Designing a minibinder against a cupin type-2 domain-containing protein from Actinomycetes

Target sequence: MLSREIVMDQKLPEPLAVQRVEIRRITIAPGYAAGLHVHNGPVFGSIETGSAVYQVEGEAETVLRPGDVFYEPEGVRVARFDAREDGVTFLGYFLLADGVNAELVIPTT

Starting binder: STVVSLPNFEVRVDLDLVVLRAGPNFDARAQAPRIREALERELGPEQADLIDRIMAALGAYAPDDLRR

Co-folded model of the target and the binder:
Amino acid sequence: MLSREIVMDQKLPEPLAVQRVEIRRITIAPGYAAGLHVHNGPVFGSIETGSAVYQVEGEAETVLRPGDVFYEPEGVRVARFDAREDGVTFLGYFLLADGVNAELVIPTT
Amino acid sequence: STVVSLPNFEVRVDLDLVVLRAGPNFDARAQAPRIREALERELGPEQADLIDRIMAALGAYAPDDLRR
Repeated sequence: MLSREIVMDQKLPEPLAVQRVEIRRITIAPGYAAGLHVHNGPVFGSIETGSAVYQVEGEAETVLRPGDVFYEPEGVRVARFDAREDGVTFLGYFLLADGVNAELVIPTT
Repeated sequence: STVVSLPNFEVRVDLDLVVLRAGPNFDARAQAPRIREALERELGPEQADLIDRIMAALGAYAPDDLRR
């Protein structure tokens, strides 16, 4: 049997010229947090194990669990992406123009 | 302006932003003491909280035992 389901259908705010997709497997240990951050390109991801608190600044937090997908918009202030007590491992899909490296930006204000 | 520059790794500090760039093969665990020393030298002791945020983000970006 073949089954299909749309788990995310995300429109980007503007067209993006993507020539590279870089996929990283990222593990965050319990008690470690990136803190407030911003990406220089959109990031899509999928939780493999563990769980994380995800929160865009000014919005309600949610918990991401195995099988959940998430979207971190380019230029948006992400207040939390924090491992819970069981840690978290996820794949991050970085959509990049040719010659562009993924950057993590920490606002100081 | 760039405050840390290593092979496949960079930290830039602009007025209200810190930009971290690390390639997928960058060994954050091996380089952490070097990175922290450079940040302390370039930013000074008054920026200790910011330095801690940068080091924590390195752990999330390329996890290892950066904090004690």

Every structure here is a prediction, and every effect on binding is a model's judgment of the interface, not a measurement.

Step 1. We begin with Pro24Ala + Arg53Trp in the binder. Pro24, in a loop, grazes target Arg24, while Arg53, on the second helix, hydrogen-bonds to the backbone of target Pro107. The pair is disfavored by the calculation, so the starting design remains our parent sequence. The model cannot place this variant reliably. Losing the hydrogen bond, adding a bulky ring or loosening the loop could each be responsible.

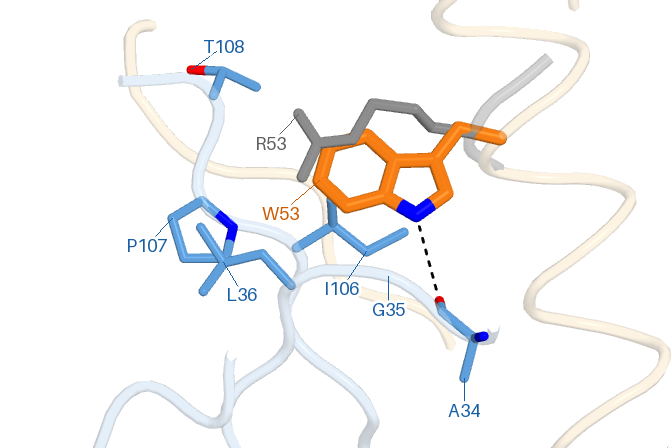
Arg53Trp near target Ile106, Pro107 and Thr108, with the old side chain gray, the new one orange and target residues blue. In every panel, a dashed line is a polar contact in that particular model; a bond that most other predictions lack is treated as absent in the text.

Step 2. Next comes Leu17Gln, on the binder's third strand, where leucine rests against target Val105 and Pro107. This scores far above the parent sequence and replaces it. Gln17 keeps the Val105 contact, and its backbone now hydrogen-bonds to target Thr108. On the helix, binder Ala56 gains contact and a backbone hydrogen bond with target Tyr32, and binder Ala57 meets target Ile106. The polar side chain may let both strand and helix settle better.

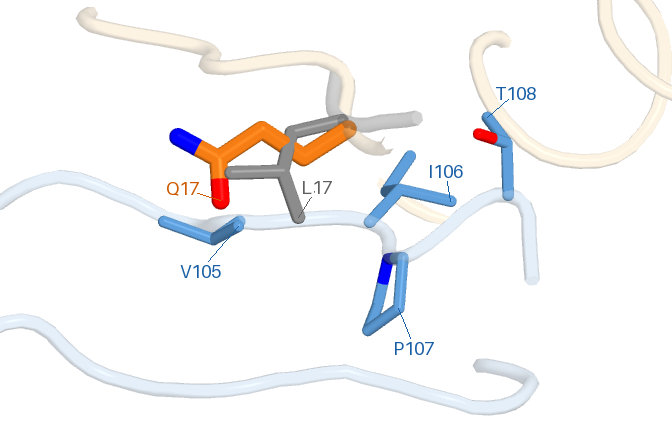
Leu17Gln beside target Val105, Ile106, Pro107 and Thr108.

Step 3. Ala56Ser changes the helix residue that touches target Tyr32 and bonds to it through the backbone. The calculation sees essentially no difference, and we keep alanine. Ser56 hydrogen-bonds to the backbone of target Ala33 instead, and the salt bridge from binder Arg12 to target Glu103 disappears. The gains and losses may simply cancel.

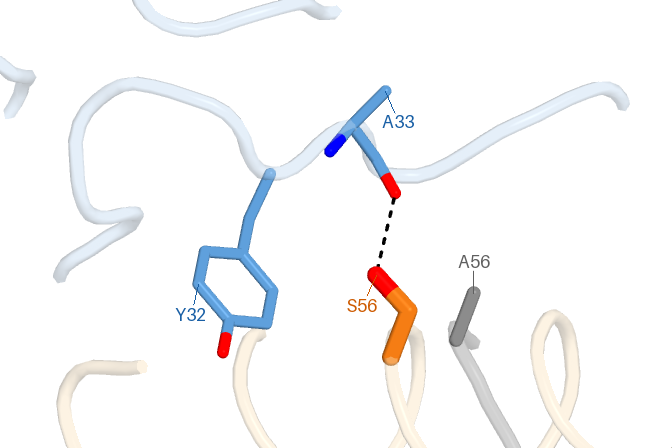
Ala56Ser with target Tyr32 and Ala33.

Step 4. In Arg53Gln + Arg67Asn, one arginine bonds to the backbone of target Pro107, and the other, in the binder's tail, brushes target Thr27. The variant scores below the parent sequence and is dropped. Gln53 lies against target Ile106 without the hydrogen bond, Asn67 finds no lasting partner, and two of the helix gains from step 2 are lost. Glutamine may lack the reach, though the substitutions cannot be separated.

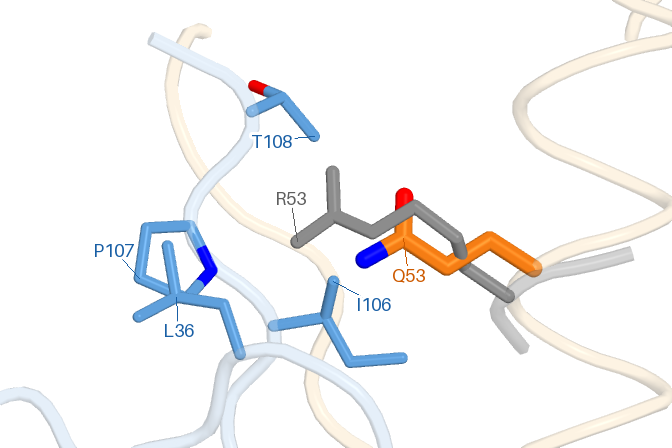
Arg53Gln near target Leu36, Ile106, Pro107 and Thr108.

Step 5. Now consider Leu20Met + Met55Tyr. Leu20 pairs its backbone with target Leu104 and nestles its side chain against target Leu104 and Ile106; Met55, on the helix, only skims target Tyr32. The calculation disfavors the combination, and we set it aside. Met20 preserves the backbone pairing but loses the side-chain contacts, and Tyr55 makes no stable contact. Branched leucine plausibly fits this hydrophobic patch better than flexible methionine.

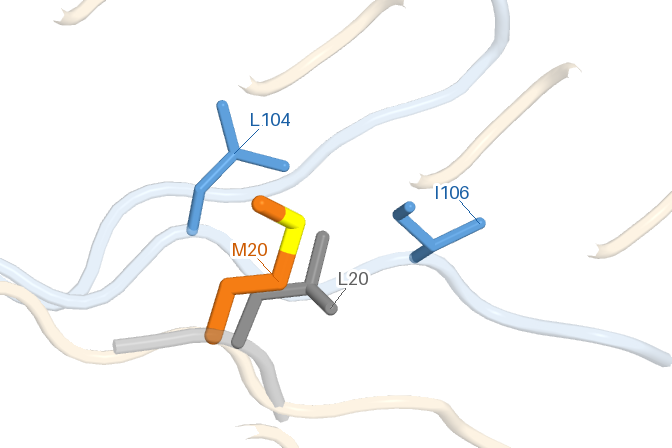
Leu20Met facing target Leu104 and Ile106.

Step 6. Ala57Leu enlarges a helix residue that sits against target Ile106. It scores below the parent sequence, so alanine stays. Yet Leu57 reaches target Ala34 and Leu104 as well as Ile106, and binder Arg53 gains a bond to the backbone of target Leu36. The contacts do not explain the result: touching more of the target does not guarantee better predicted binding.

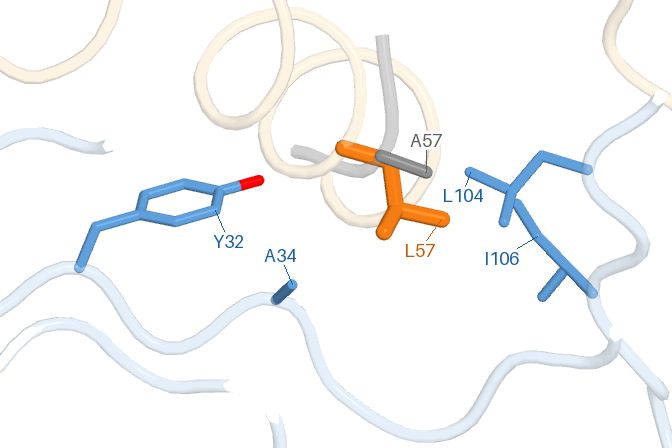
Ala57Leu among target Tyr32, Ala34, Leu104 and Ile106.

Step 7. Asp64Phe alters a tail residue with no persistent target contact. The outcome is a tie, and the parent sequence stands. Phe64 also fails to engage, presumably because it lies too far away, and binder Ala56 loses its nonpolar contact with target Tyr32 at no evident cost.

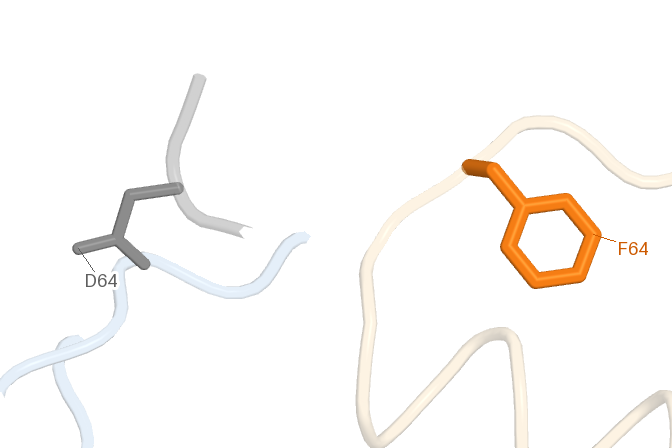
Asp64Phe, with the old binder laid onto the new pose and no target residue close enough to draw.

Step 8. With Leu20Tyr, we return to the strand residue lying against target Leu104 and Ile106. This is strongly disfavored and discarded. The model no longer settles on a trustworthy complex. Because the substitution stands alone, we can infer that this spot poorly accommodates a large ring with a polar tip.

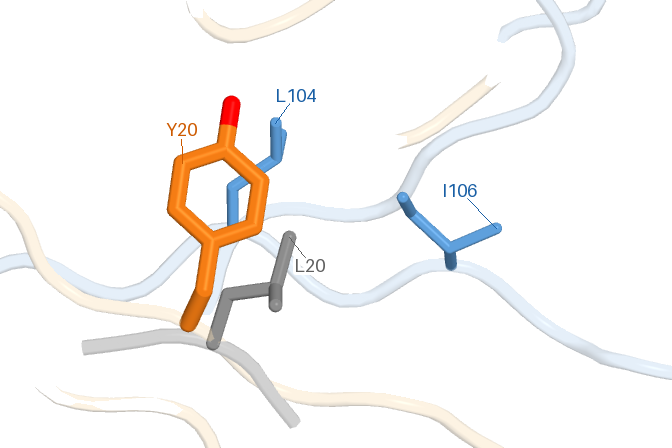
Leu20Tyr beside target Leu104 and Ile106.

Step 9. Leu20Phe + Ala57Glu changes that same leucine along with the helix alanine, both of which touch target Ile106. The pair scores far below the parent sequence and goes no further. Phe20 keeps its backbone pairing, and both new side chains meet target Leu104, but neither holds Ile106. Binder Arg53 shifts its bond from target Pro107 to Ala34. Ring bulk, a charge beside hydrophobic residues, or both could be the cause.

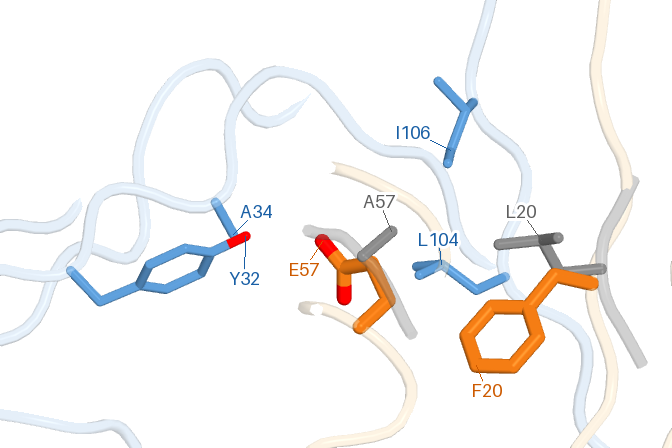
Leu20Phe + Ala57Glu with target Tyr32, Ala34, Leu104 and Ile106.

Step 10. Arg53Leu + Ala56Ile replaces the helix residues that hydrogen-bond to target Pro107 and Tyr32. The calculation disfavors this heavily, leaving the parent sequence in place. The binder shifts and both bonds vanish: Leu53 leans on target Ile106, while Ile56 merely grazes target Ala33. These hydrophobic side chains seem unable to replace the polar anchors, and isoleucine's branching near the backbone may crowd the helix.

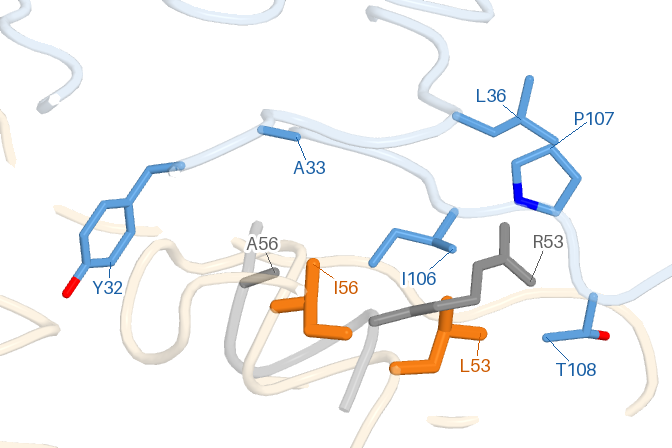
Arg53Leu + Ala56Ile near target Tyr32, Ala33, Ile106 and Pro107.

Step 11. Take Val19Thr + Ala57Tyr, where the strand valine contacts target Glu103 and the alanine contacts target Ile106. It scores below the parent sequence and is not kept. Thr19 still meets Glu103 and Tyr57 spans target Leu104 and Ile106, but the binder moves and its Ala56 lets go of target Tyr32. The large ring may be pushing the helix away.

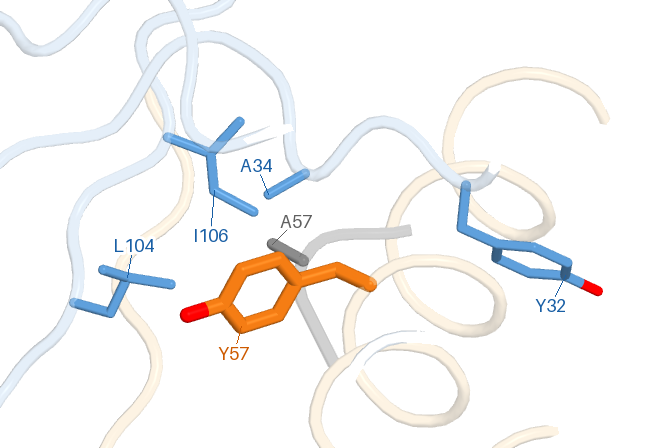
Ala57Tyr among target Tyr32, Ala34, Leu104 and Ile106.

Step 12. Ala56Arg + Ala57His changes the neighboring helix residues that touch target Tyr32 and Ile106, respectively. The calculation favors the pair, which becomes the parent sequence. Arg56 preserves the contact and backbone bond with Tyr32. His57 hydrogen-bonds to the backbones of target Ala34 and Leu36 and fits against target Ala34, Gly35, His37, Leu104 and Ile106. A compact polar ring seems suited to a site mixing exposed backbone with hydrophobic side chains, although neither substitution is tested alone.

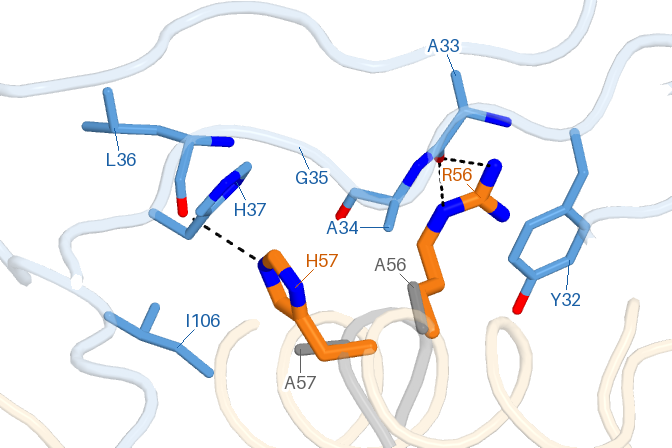
Ala56Arg + Ala57His alongside target Tyr32 through His37 and Ile106.

Step 13. In Leu20Met + Arg67Gln, the leucine rests on target Leu104 and Ile106, and the tail arginine now skims target Ala29. The variant comes out level with the parent sequence, which we retain. Met20 again gives up the side-chain contacts, while Gln67 bonds to the backbones of target Thr27 and Ala29 and touches target Ile28, Ala29 and Tyr32. A gain at the tail may offset a loss on the strand.

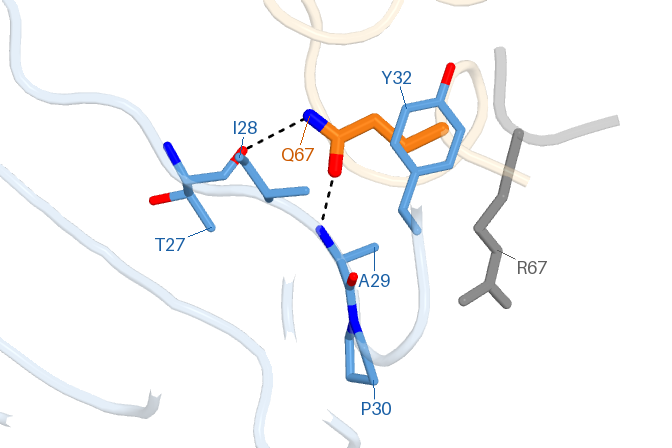
Arg67Gln near target Thr27, Ile28, Ala29, Pro30 and Tyr32.

Step 14. Phe9Leu + Leu15Pro involves a second-strand residue with no steady hold on the target and a loop residue that brushes target Thr108. This scores above the parent sequence and is carried forward. Neither position gains a contact; elsewhere, binder Leu66 meets target Tyr32, and the salt bridge from binder Arg12 to target Glu103 is lost. The contacts offer no clear explanation, though proline might stiffen the turn leading into the binding strand.

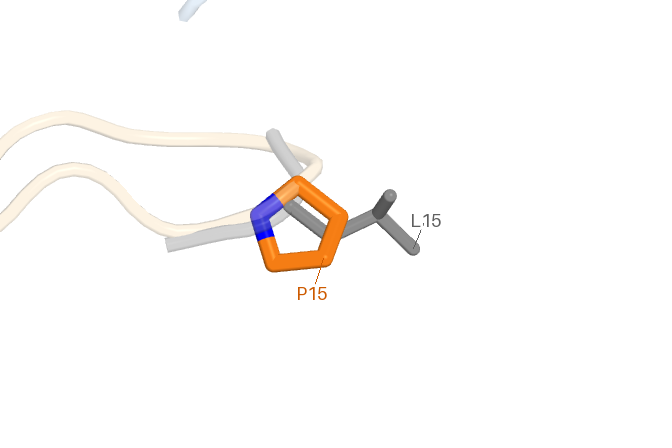
Leu15Pro, with no target residue close enough to draw.

Step 15. For Val19Asn + Arg53Val, the old residues supply a contact with target Glu103 and the bond to target Pro107. The result falls below the parent sequence, so neither is adopted. Asn19 hydrogen-bonds to Glu103, while Val53 loses its bond and only grazes target Ile106. Asparagine is a poorer strand former than valine, which may outweigh its new bond.

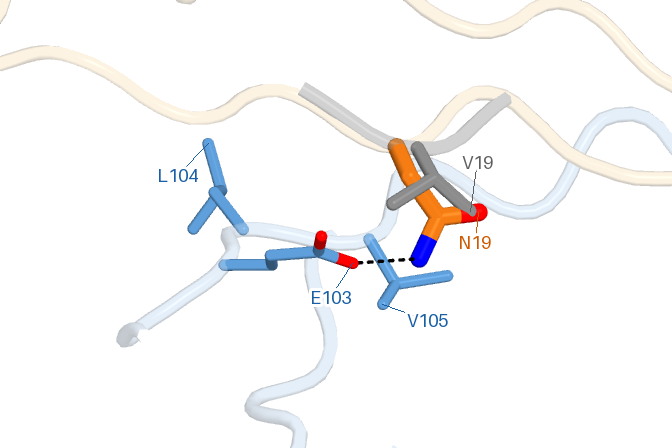
Val19Asn beside target Glu103, Leu104 and Val105.

Step 16. Asp16Ala + Val19Ser changes a loop residue whose backbone bonds to target Thr108, plus the valine against target Glu103. The pair is disfavored, and the parent sequence holds. Ala16 keeps the backbone bonds, but Ser19 makes only glancing contact with target Glu103, Leu104 and Val105. Losing valine's bulk and strand preference is a plausible cause, though aspartate's charge could also matter.

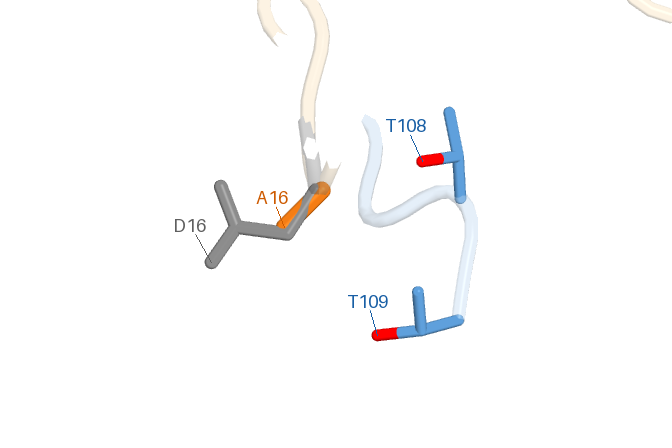
Asp16Ala near target Thr108 and Thr109.

Step 17. Arg53Val + Tyr61Leu replaces the arginine bonded to target Pro107 and a loop tyrosine that lightly touches target Tyr32. The calculation is indifferent, and we keep the parent sequence. Val53 just brushes target Ile106 and Leu61 has no steady partner, but binder Val18 and Val19 gain contacts with target Ile106 and Val105. So the arginine's bond appears dispensable here, which points tentatively to Asn19 in step 15.

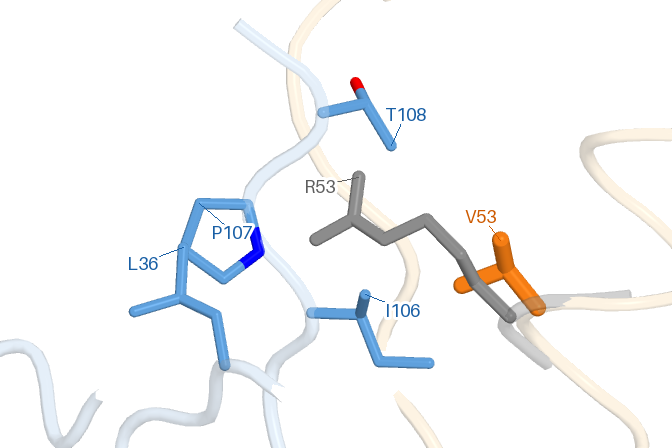
Arg53Val near target Leu36, Ile106, Pro107 and Thr108.

Step 18. Next is Val18Phe + Pro63Ile. Val18 pairs its backbone with target Ile106, and Pro63, in the tail, skims target Ala29, Pro30 and Tyr32. This scores far below the parent sequence and is rejected. Phe18 keeps the pairing and presses on target Ile106 and Thr108, and Ile63 meets target Ala29. However, binder His57 loses its hold on target Gly35, Leu36 and His37, suggesting that the added bulk displaces the helix.

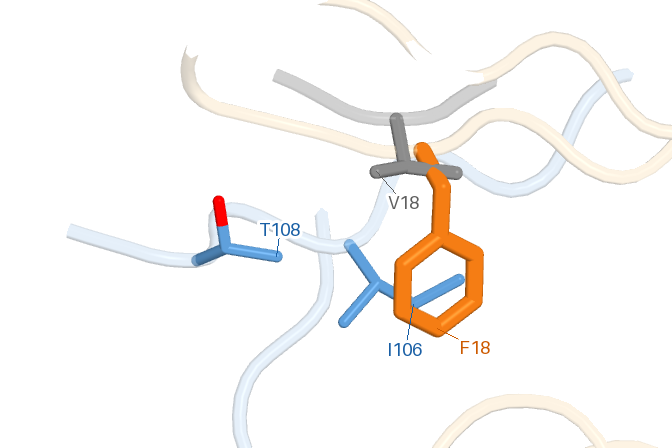
Val18Phe against target Ile106 and Thr108.

Step 19. Val18Ile adds one carbon to that same residue paired with target Ile106. It is disfavored by the calculation, so valine stays. Ile18 retains the pairing and touches target Thr108, and the helix gains contacts too. These do not account for the decline, but together with step 18 it suggests little spare room here.

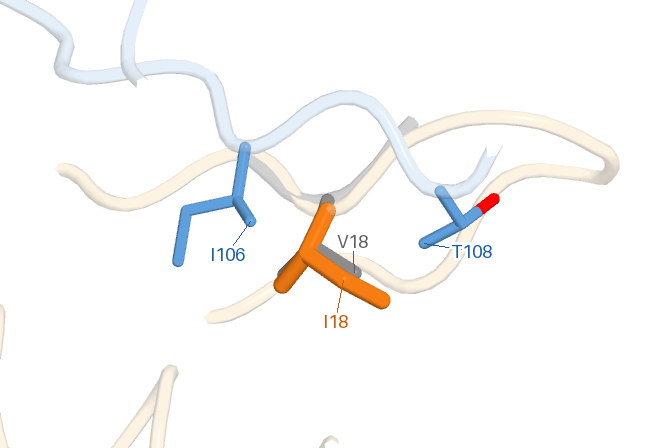
Val18Ile beside target Ile106 and Thr108.

The best design overall is the parent sequence from step 14, carrying Phe9Leu + Leu15Pro + Leu17Gln + Ala56Arg + Ala57His. It scores far above the start, with a confidently predicted interface.

Final binder: STVVSLPNLEVRVDPDQVVLRAGPNFDARAQAPRIREALERELGPEQADLIDRIMRHLGAYAPDDLRR

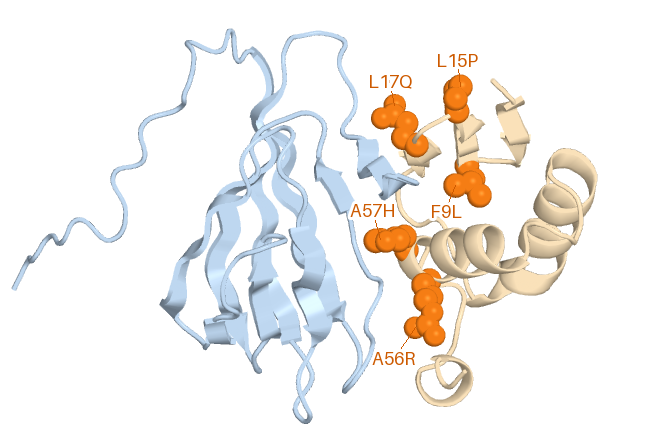
The final complex, with the target pale blue, the binder pale orange and side chains that differ from the start as orange spheres.

What, then, does this target want? The predictions favor a binder strand running along target Glu103 to Thr108, held by backbone hydrogen bonds from binder positions 16, 17, 18 and 20. They prefer glutamine to leucine at 17, compact valines at 18 and 19, and leucine at 20 to cover target Leu104 and Ile106.

On the binder's helix, they favor Arg56 together with His57, engaging the target from Tyr32 to His37, with histidine providing both hydrogen bonds and close packing. Arginine at 53 reaches the backbone of target Pro107 and is worth keeping, though not always required. Away from the main contacts, the binder's Leu9 and Pro15 are favored as a pair.

The predictions argue against extra bulk at binder position 18, aromatic rings at 20 and leucine at 57. With less certainty, since these come in pairs, they also discourage small polar residues at 19, glutamate or tyrosine at 57, and hydrophobic replacements at 53 and 56 together.